The target is [Ribosomal protein bS18]-alanine N-acetyltransferase from Pseudidiomarina.

Target sequence: MSTVKIVQLSNWHEQIAMIENTAAVVPWSRNNLRSCFNAGYQNFGAMTADGNIVGFIIVQQYLRDEWTIMDVAVAPSFQRQGIGNDLVRQVTAAADLAQAEIILEVRESNQAAQQLYDRAGFNQIGKRKEYYPNSDGSREAAIVMSRKPQSI

Starting binder: MSIEEKLEEVIELFESGSITFDELFELLAELYEEADEDDKELKEEILDYFREFRPLEPKYGFIVQ

Every structure and every effect on binding described here comes from computation, not experiment.

## Trial 1

Q: What does L7F/F25M/E57F, one mutation in each binder helix, do?

A: It ranks better than the start and becomes the working design. The start has no reliable pose, whereas now M25 rests against target Y62 and F57 against target M70, with F7 making no lasting contact. Replacing a charged glutamate with a ring plausibly suits the nonpolar methionine.

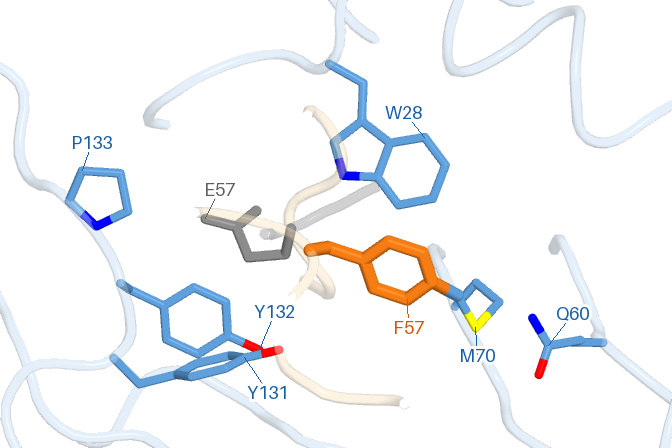
E57F near target W28, M70 and Y131, with the old side chain gray, the new one orange and target residues blue. Each close-up shows one of several predicted models, with close polar atoms joined by dashes; the text goes by what most predictions agree on, which may be fewer bonds.

## Trial 2

Q: How does D22N/K59Y/I63D fare?

A: Predicted binding is improved, and all three carry forward. On helix 2, D22 hydrogen-bonds to target Y41 and Y62. N22, whose amide can donate as well as accept, bonds to Y41 and to both side chain and backbone of target S35. On helix 3, Y59 reaches target Y132 and P133, where lysine had no stable partner. Loop position 63 stays unengaged.

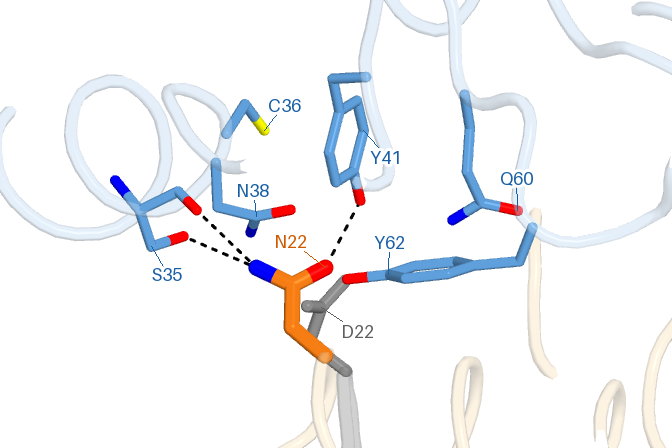
D22N with target S35, Y41 and Y62.

## Trial 3

Q: What about F62A/Q65N, in the binder's terminal loop?

A: It comes out far ahead in the prediction and is kept. Neither new residue holds a contact, so the explanation may be indirect. The pose shifts: binder N22 gains a backbone hydrogen bond to target Y62, L47 meets target L63, and R54 switches its salt bridge from target E66 to E105.

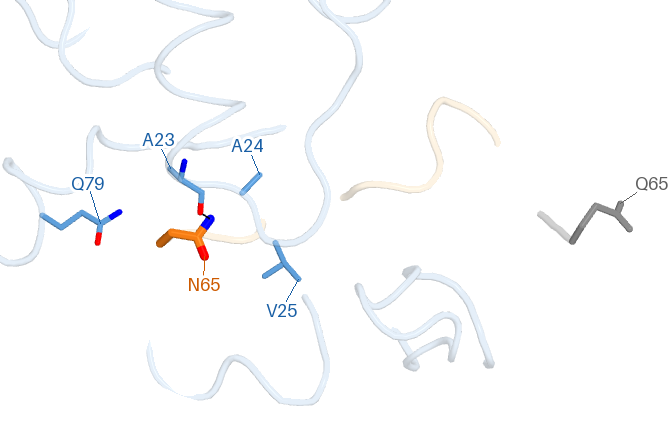
Q65N near target A23, V25 and Q79, with the old binder laid onto the new pose.

## Trial 4

Q: Where does E33Q/P58V/A62H land?

A: It ranks far worse. Helix 2's E33 has a salt bridge with target R64 that neutral glutamine cannot keep, a plausible cost. V58 on helix 3 trades target N32 for Y131 and Y132, and loop H62 hydrogen-bonds to target W28, evidently without compensating.

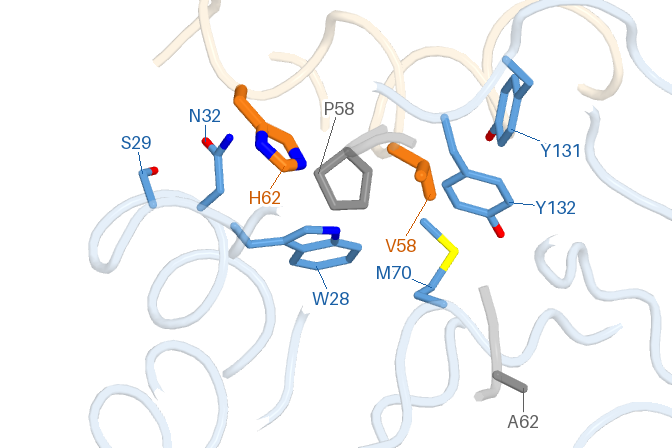
A62H and P58V near target W28, N32 and Y131, with the old binder superimposed.

## Trial 5

Q: And N22L/P58V/N65H?

A: Predicted binding is greatly reduced, and no dependable pose remains. Leucine cannot make binder N22's side-chain hydrogen bonds to target S35 and Y41, which makes it a likely cause. However, P58V also features in the previous setback and may share the blame.

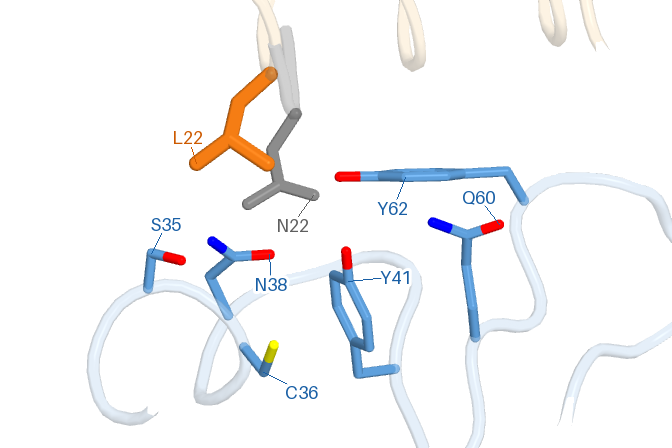
N22L with target S35, Y41 and Y62.

## Trial 6

Q: What follows from Y32N/R54M?

A: The pair is predicted to be strongly deleterious, again leaving the pose uncertain. Helix 2's Y32 only grazes target L63, but helix 3's R54 lies along target T68 and M70 and pairs with E105. Methionine offers a long chain without the charge, so the missing salt bridge is the likelier cost.

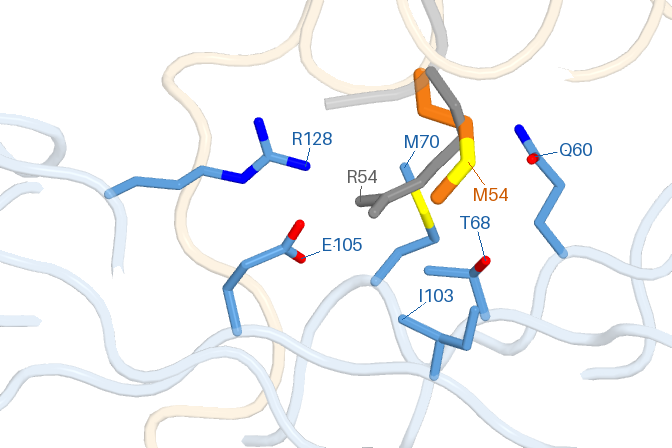
R54M with target T68, M70 and E105.

## Trial 7

Q: How does F57Q/G61S/A62Y compare?

A: It falls far behind in the prediction. Binder F57 nestles among target W28, N32, C36 and M70. Glutamine keeps W28 and M70 and hydrogen-bonds to target Y41, but probably fills this largely nonpolar site less well. In the loop, S61 brushes target N32 and Y62 leans on target N31 and N32.

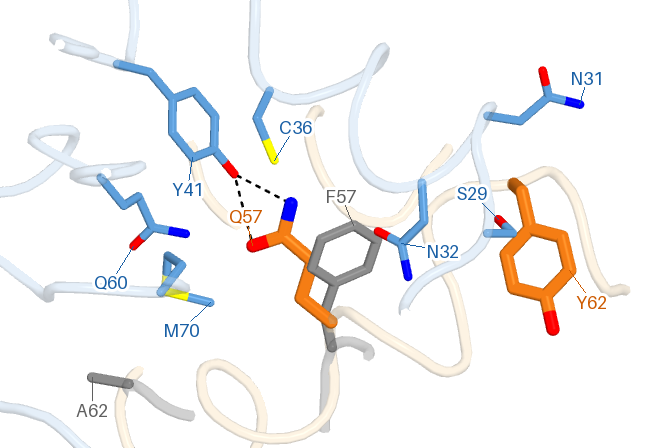
F57Q and A62Y with target N31, N32, C36 and M70.

## Trial 8

Q: What is the effect of G61Q/D63E/N65D, all in the loop?

A: It is predicted to weaken binding. Binder Q61 just skims target N32 and S35, while positions 63 and 65 have no lasting partners before or after. The pose moves, but the contacts do not explain the loss.

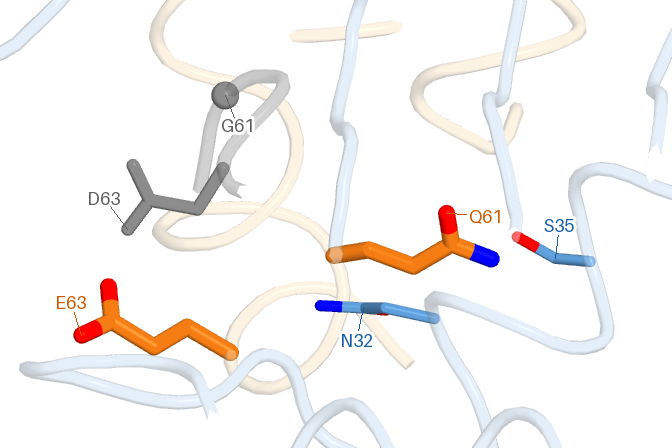
G61Q and D63E near target N32 and S35, with the old binder superimposed.

## Trial 9

Q: What happens with F57Q/Y59R/V64F?

A: The design ranks far worse. Of F57's partners, Q57 retains only target W28. R59 gives up tyrosine's contact with target P133 for a backbone hydrogen bond to Y132, and loop F64 finds target G84, A113 and L116. Losing both helix 3 rings may outweigh that new patch.

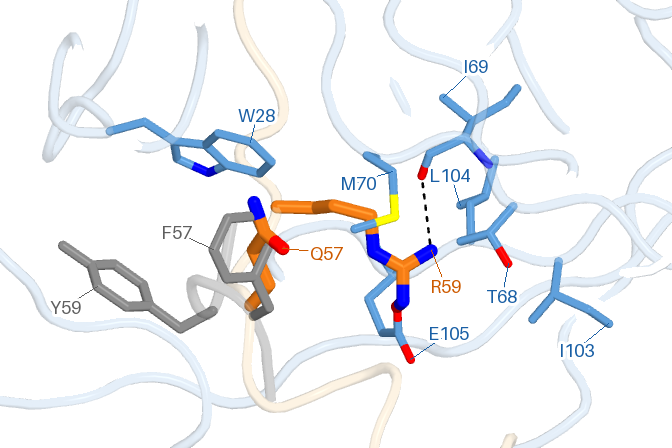
Y59R and F57Q near target W28, M70 and E105, with the old binder superimposed.

## Trial 10

Q: How does F21Y/E26A/P58L turn out?

A: It is predicted to be beneficial and becomes the working design. On helix 2, Y21's added hydroxyl hydrogen-bonds to target Q60, where phenylalanine had no stable contact, and A26 preserves glutamate's contact with target Y62. L58 leaves proline's partners, target W28 and N32, for the rings of Y131, Y132 and P133, a natural setting for leucine. Binder R54 returns to target E66, away from the like charge of R128. Any of these may contribute.

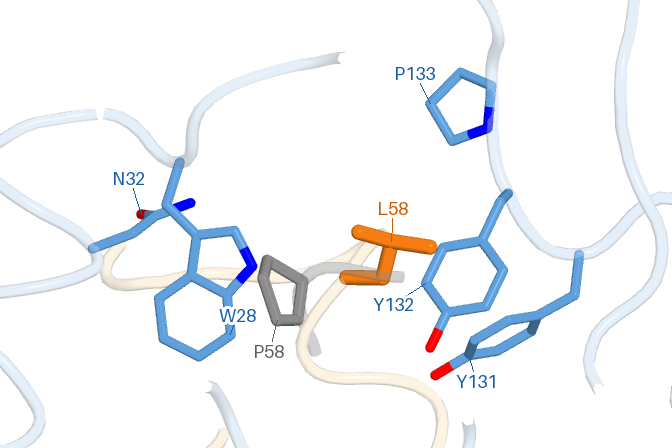
P58L with target W28, Y131, Y132 and P133.

## Trial 11

Q: What does Y21W/M25V/Y32F do on helix 2?

A: Predicted binding drops sharply. W21 loses the hydrogen bond to target Q60, and binder N22 loses a bond to target S35 as the pose shifts. V25 still touches target Y62 and F32 settles against target L63, so the disturbed polar network is a reasonable suspect.

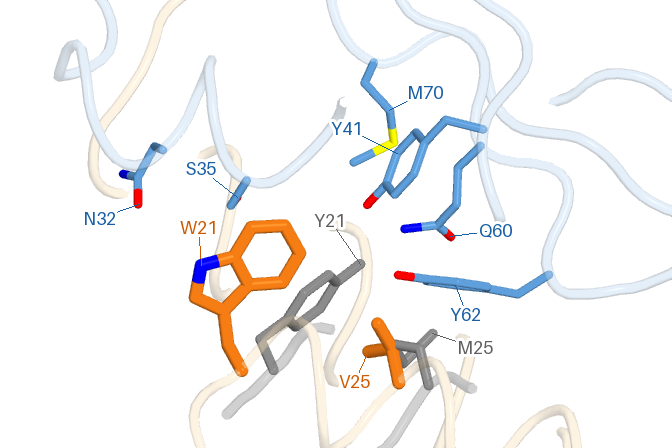
Y21W and M25V with target Y41, Q60 and Y62.

## Trial 12

Q: And Y21E/F50M/A62S?

A: It comes out far behind in the prediction. E21 no longer holds target Q60. On helix 3, M50 keeps target L63 but loses phenylalanine's contact with target Y62. Loop S62 leaves target N32 to hydrogen-bond with V72 and N110, apparently a poor exchange for the weakened contacts on the helices.

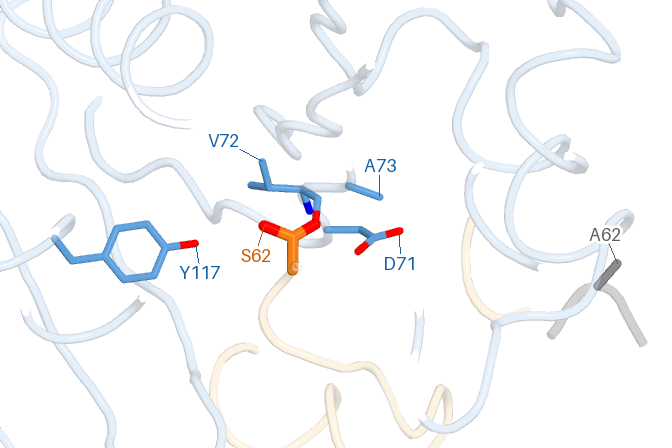
A62S near target D71, V72 and A73, with the old binder superimposed.

## Trial 13

Q: Where does R51Q/L58N, on helix 3, rank?

A: It ranks worse. Q51 reduces a salt bridge with target E66 to a hydrogen bond, and binder R54 moves from E66 to E105. Polar N58 touches target W28 and Y131 but loses Y132 and P133. Both charge pairing and nonpolar burial probably suffer.

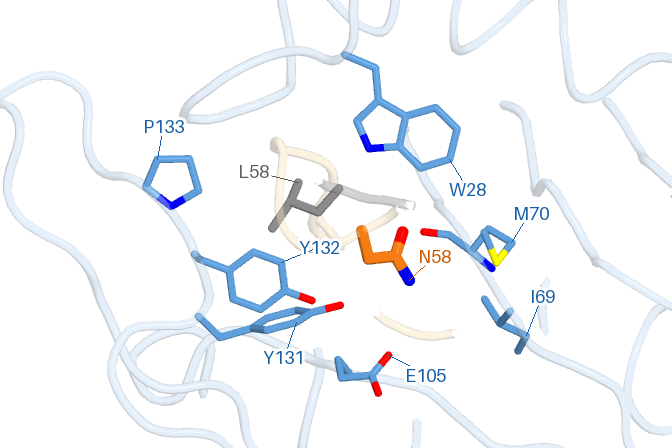
L58N with target W28, Y131, Y132 and P133.

## Trial 14

Q: What comes of F50W/R54D/Y59R?

A: It is predicted to weaken binding greatly. W50 keeps target Y62 and L63, but short, acidic D54 loses arginine's salt bridge to target E66 and hydrogen bond to T68. R59 abandons target Y131 for W28 and M70. Reversing the charge near a glutamate is a likely contributor.

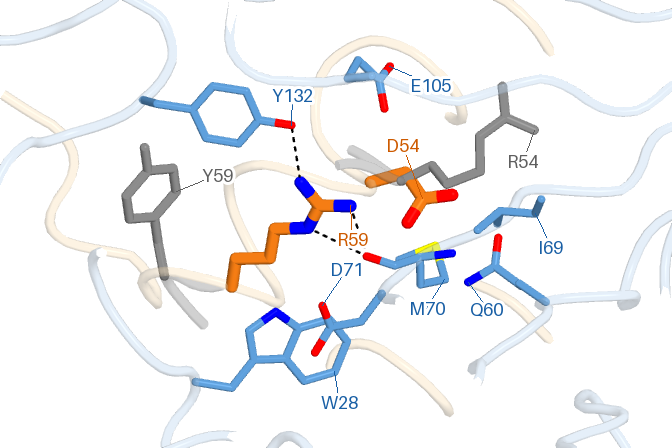
Y59R and R54D near target W28, Q60 and M70, with the old binder superimposed.

## Trial 15

Q: How does N22D/Y32K/Y59R fare?

A: It ranks far worse, although K32 gains a salt bridge with target D65. D22 keeps target Y41 and Y62 but loses S35, whose backbone carbonyl would need a donor. R59 touches target Y131 without tyrosine's hydrogen bond to its backbone. These lost bonds may account for the decline.

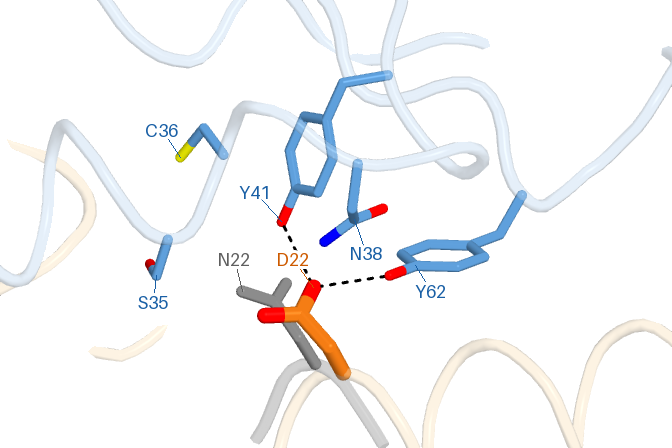
N22D with target S35, Y41 and Y62.

## Trial 16

Q: What about A26S/L47V/A62T?

A: It is predicted to be strongly deleterious. S26 still meets target Y62, V47 on helix 3 remains marginal at target L63, and loop T62 loses alanine's backbone hydrogen bond to target N32. These modest changes explain little, though the shifted pose also costs binder L58 its contact with target Y132.

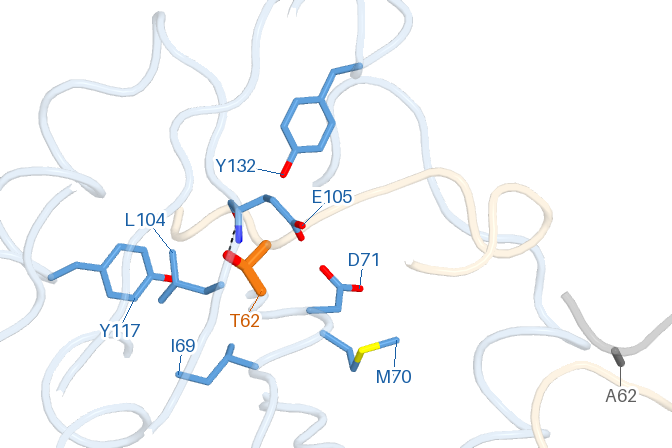
A62T near target M70, D71 and E105, with the old binder superimposed.

## Trial 17

Q: What does R54F/P55V/G61Y bring?

A: Predicted binding is much reduced. F54 touches target M70 but cannot form a salt bridge with E66. Next door, V55 loses proline's contact with target R128 and backbone bond to Y131, while loop Y61 finds no partner. The result again suggests that position 54 benefits from a positive charge.

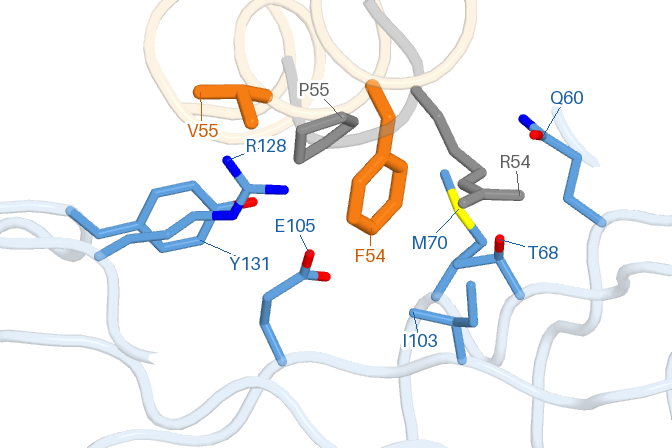
R54F and P55V with target T68, M70, R128 and Y131.

## Trial 18

Q: How does M25W/L47S/L58M compare?

A: It trails far behind in the prediction. W25 stays against target Y62 and S47 gains a hydrogen bond to target E66, but M58 leaves target Y131, Y132 and P133 for W28 and M70. Binder Y21 and N22 also lose hydrogen bonds, perhaps because the bulky tryptophan displaces helix 2.

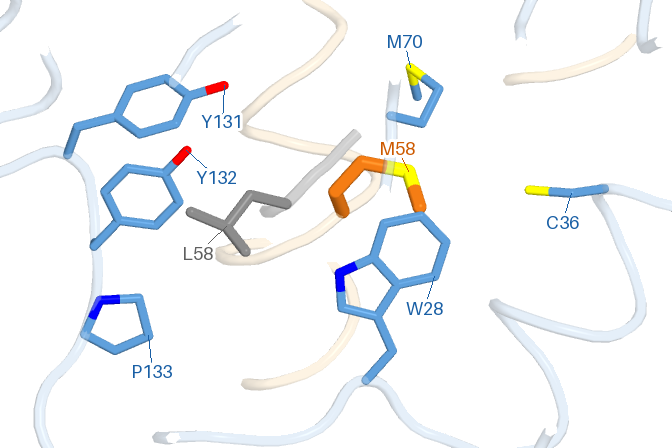
L58M with target W28, M70, Y131 and P133.

## What the target wants

The best design is that of trial 10, which carries the mutations of trials 1, 2, 3 and 10. It ranks far better than the start and has a confidently predicted interface.

Final binder: MSIEEKFEEVIELFESGSITYNELMALLAELYEEADEDDKELKEEILDYFREFRPLFLYYGADVN

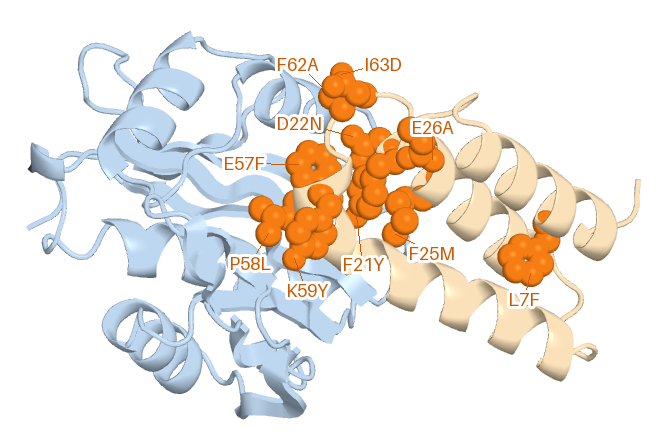
The final complex, target pale blue and binder pale orange, with side chains that differ from the start as orange spheres.

Every trial combines mutations, so individual preferences are inferences. On binder helix 2, the predictions favor hydrogen-bonding side chains: Y21 for target Q60, and N22 for target S35, Y41 and Y62. Nonpolar M25, A26 and A29 lie against target Y62, and acidic E33 pairs with target R64.

On helix 3, they favor arginines at 51 and 54 for target E66, with nonpolar and aromatic residues around them. F50 covers target Y62 and L63, F57 sits among target W28, N32, C36 and M70, and P55, L58 and Y59 engage the target stretch from Y131 to P133. In the loop, they favor small A62, whose backbone bonds to target N32.

The predictions argue against removing the charge at binder position 54, replacing N22 or Y21, putting polar side chains at 57 or 58, and using arginine at 59. New contacts elsewhere repeatedly fail to make up for disturbing these positions.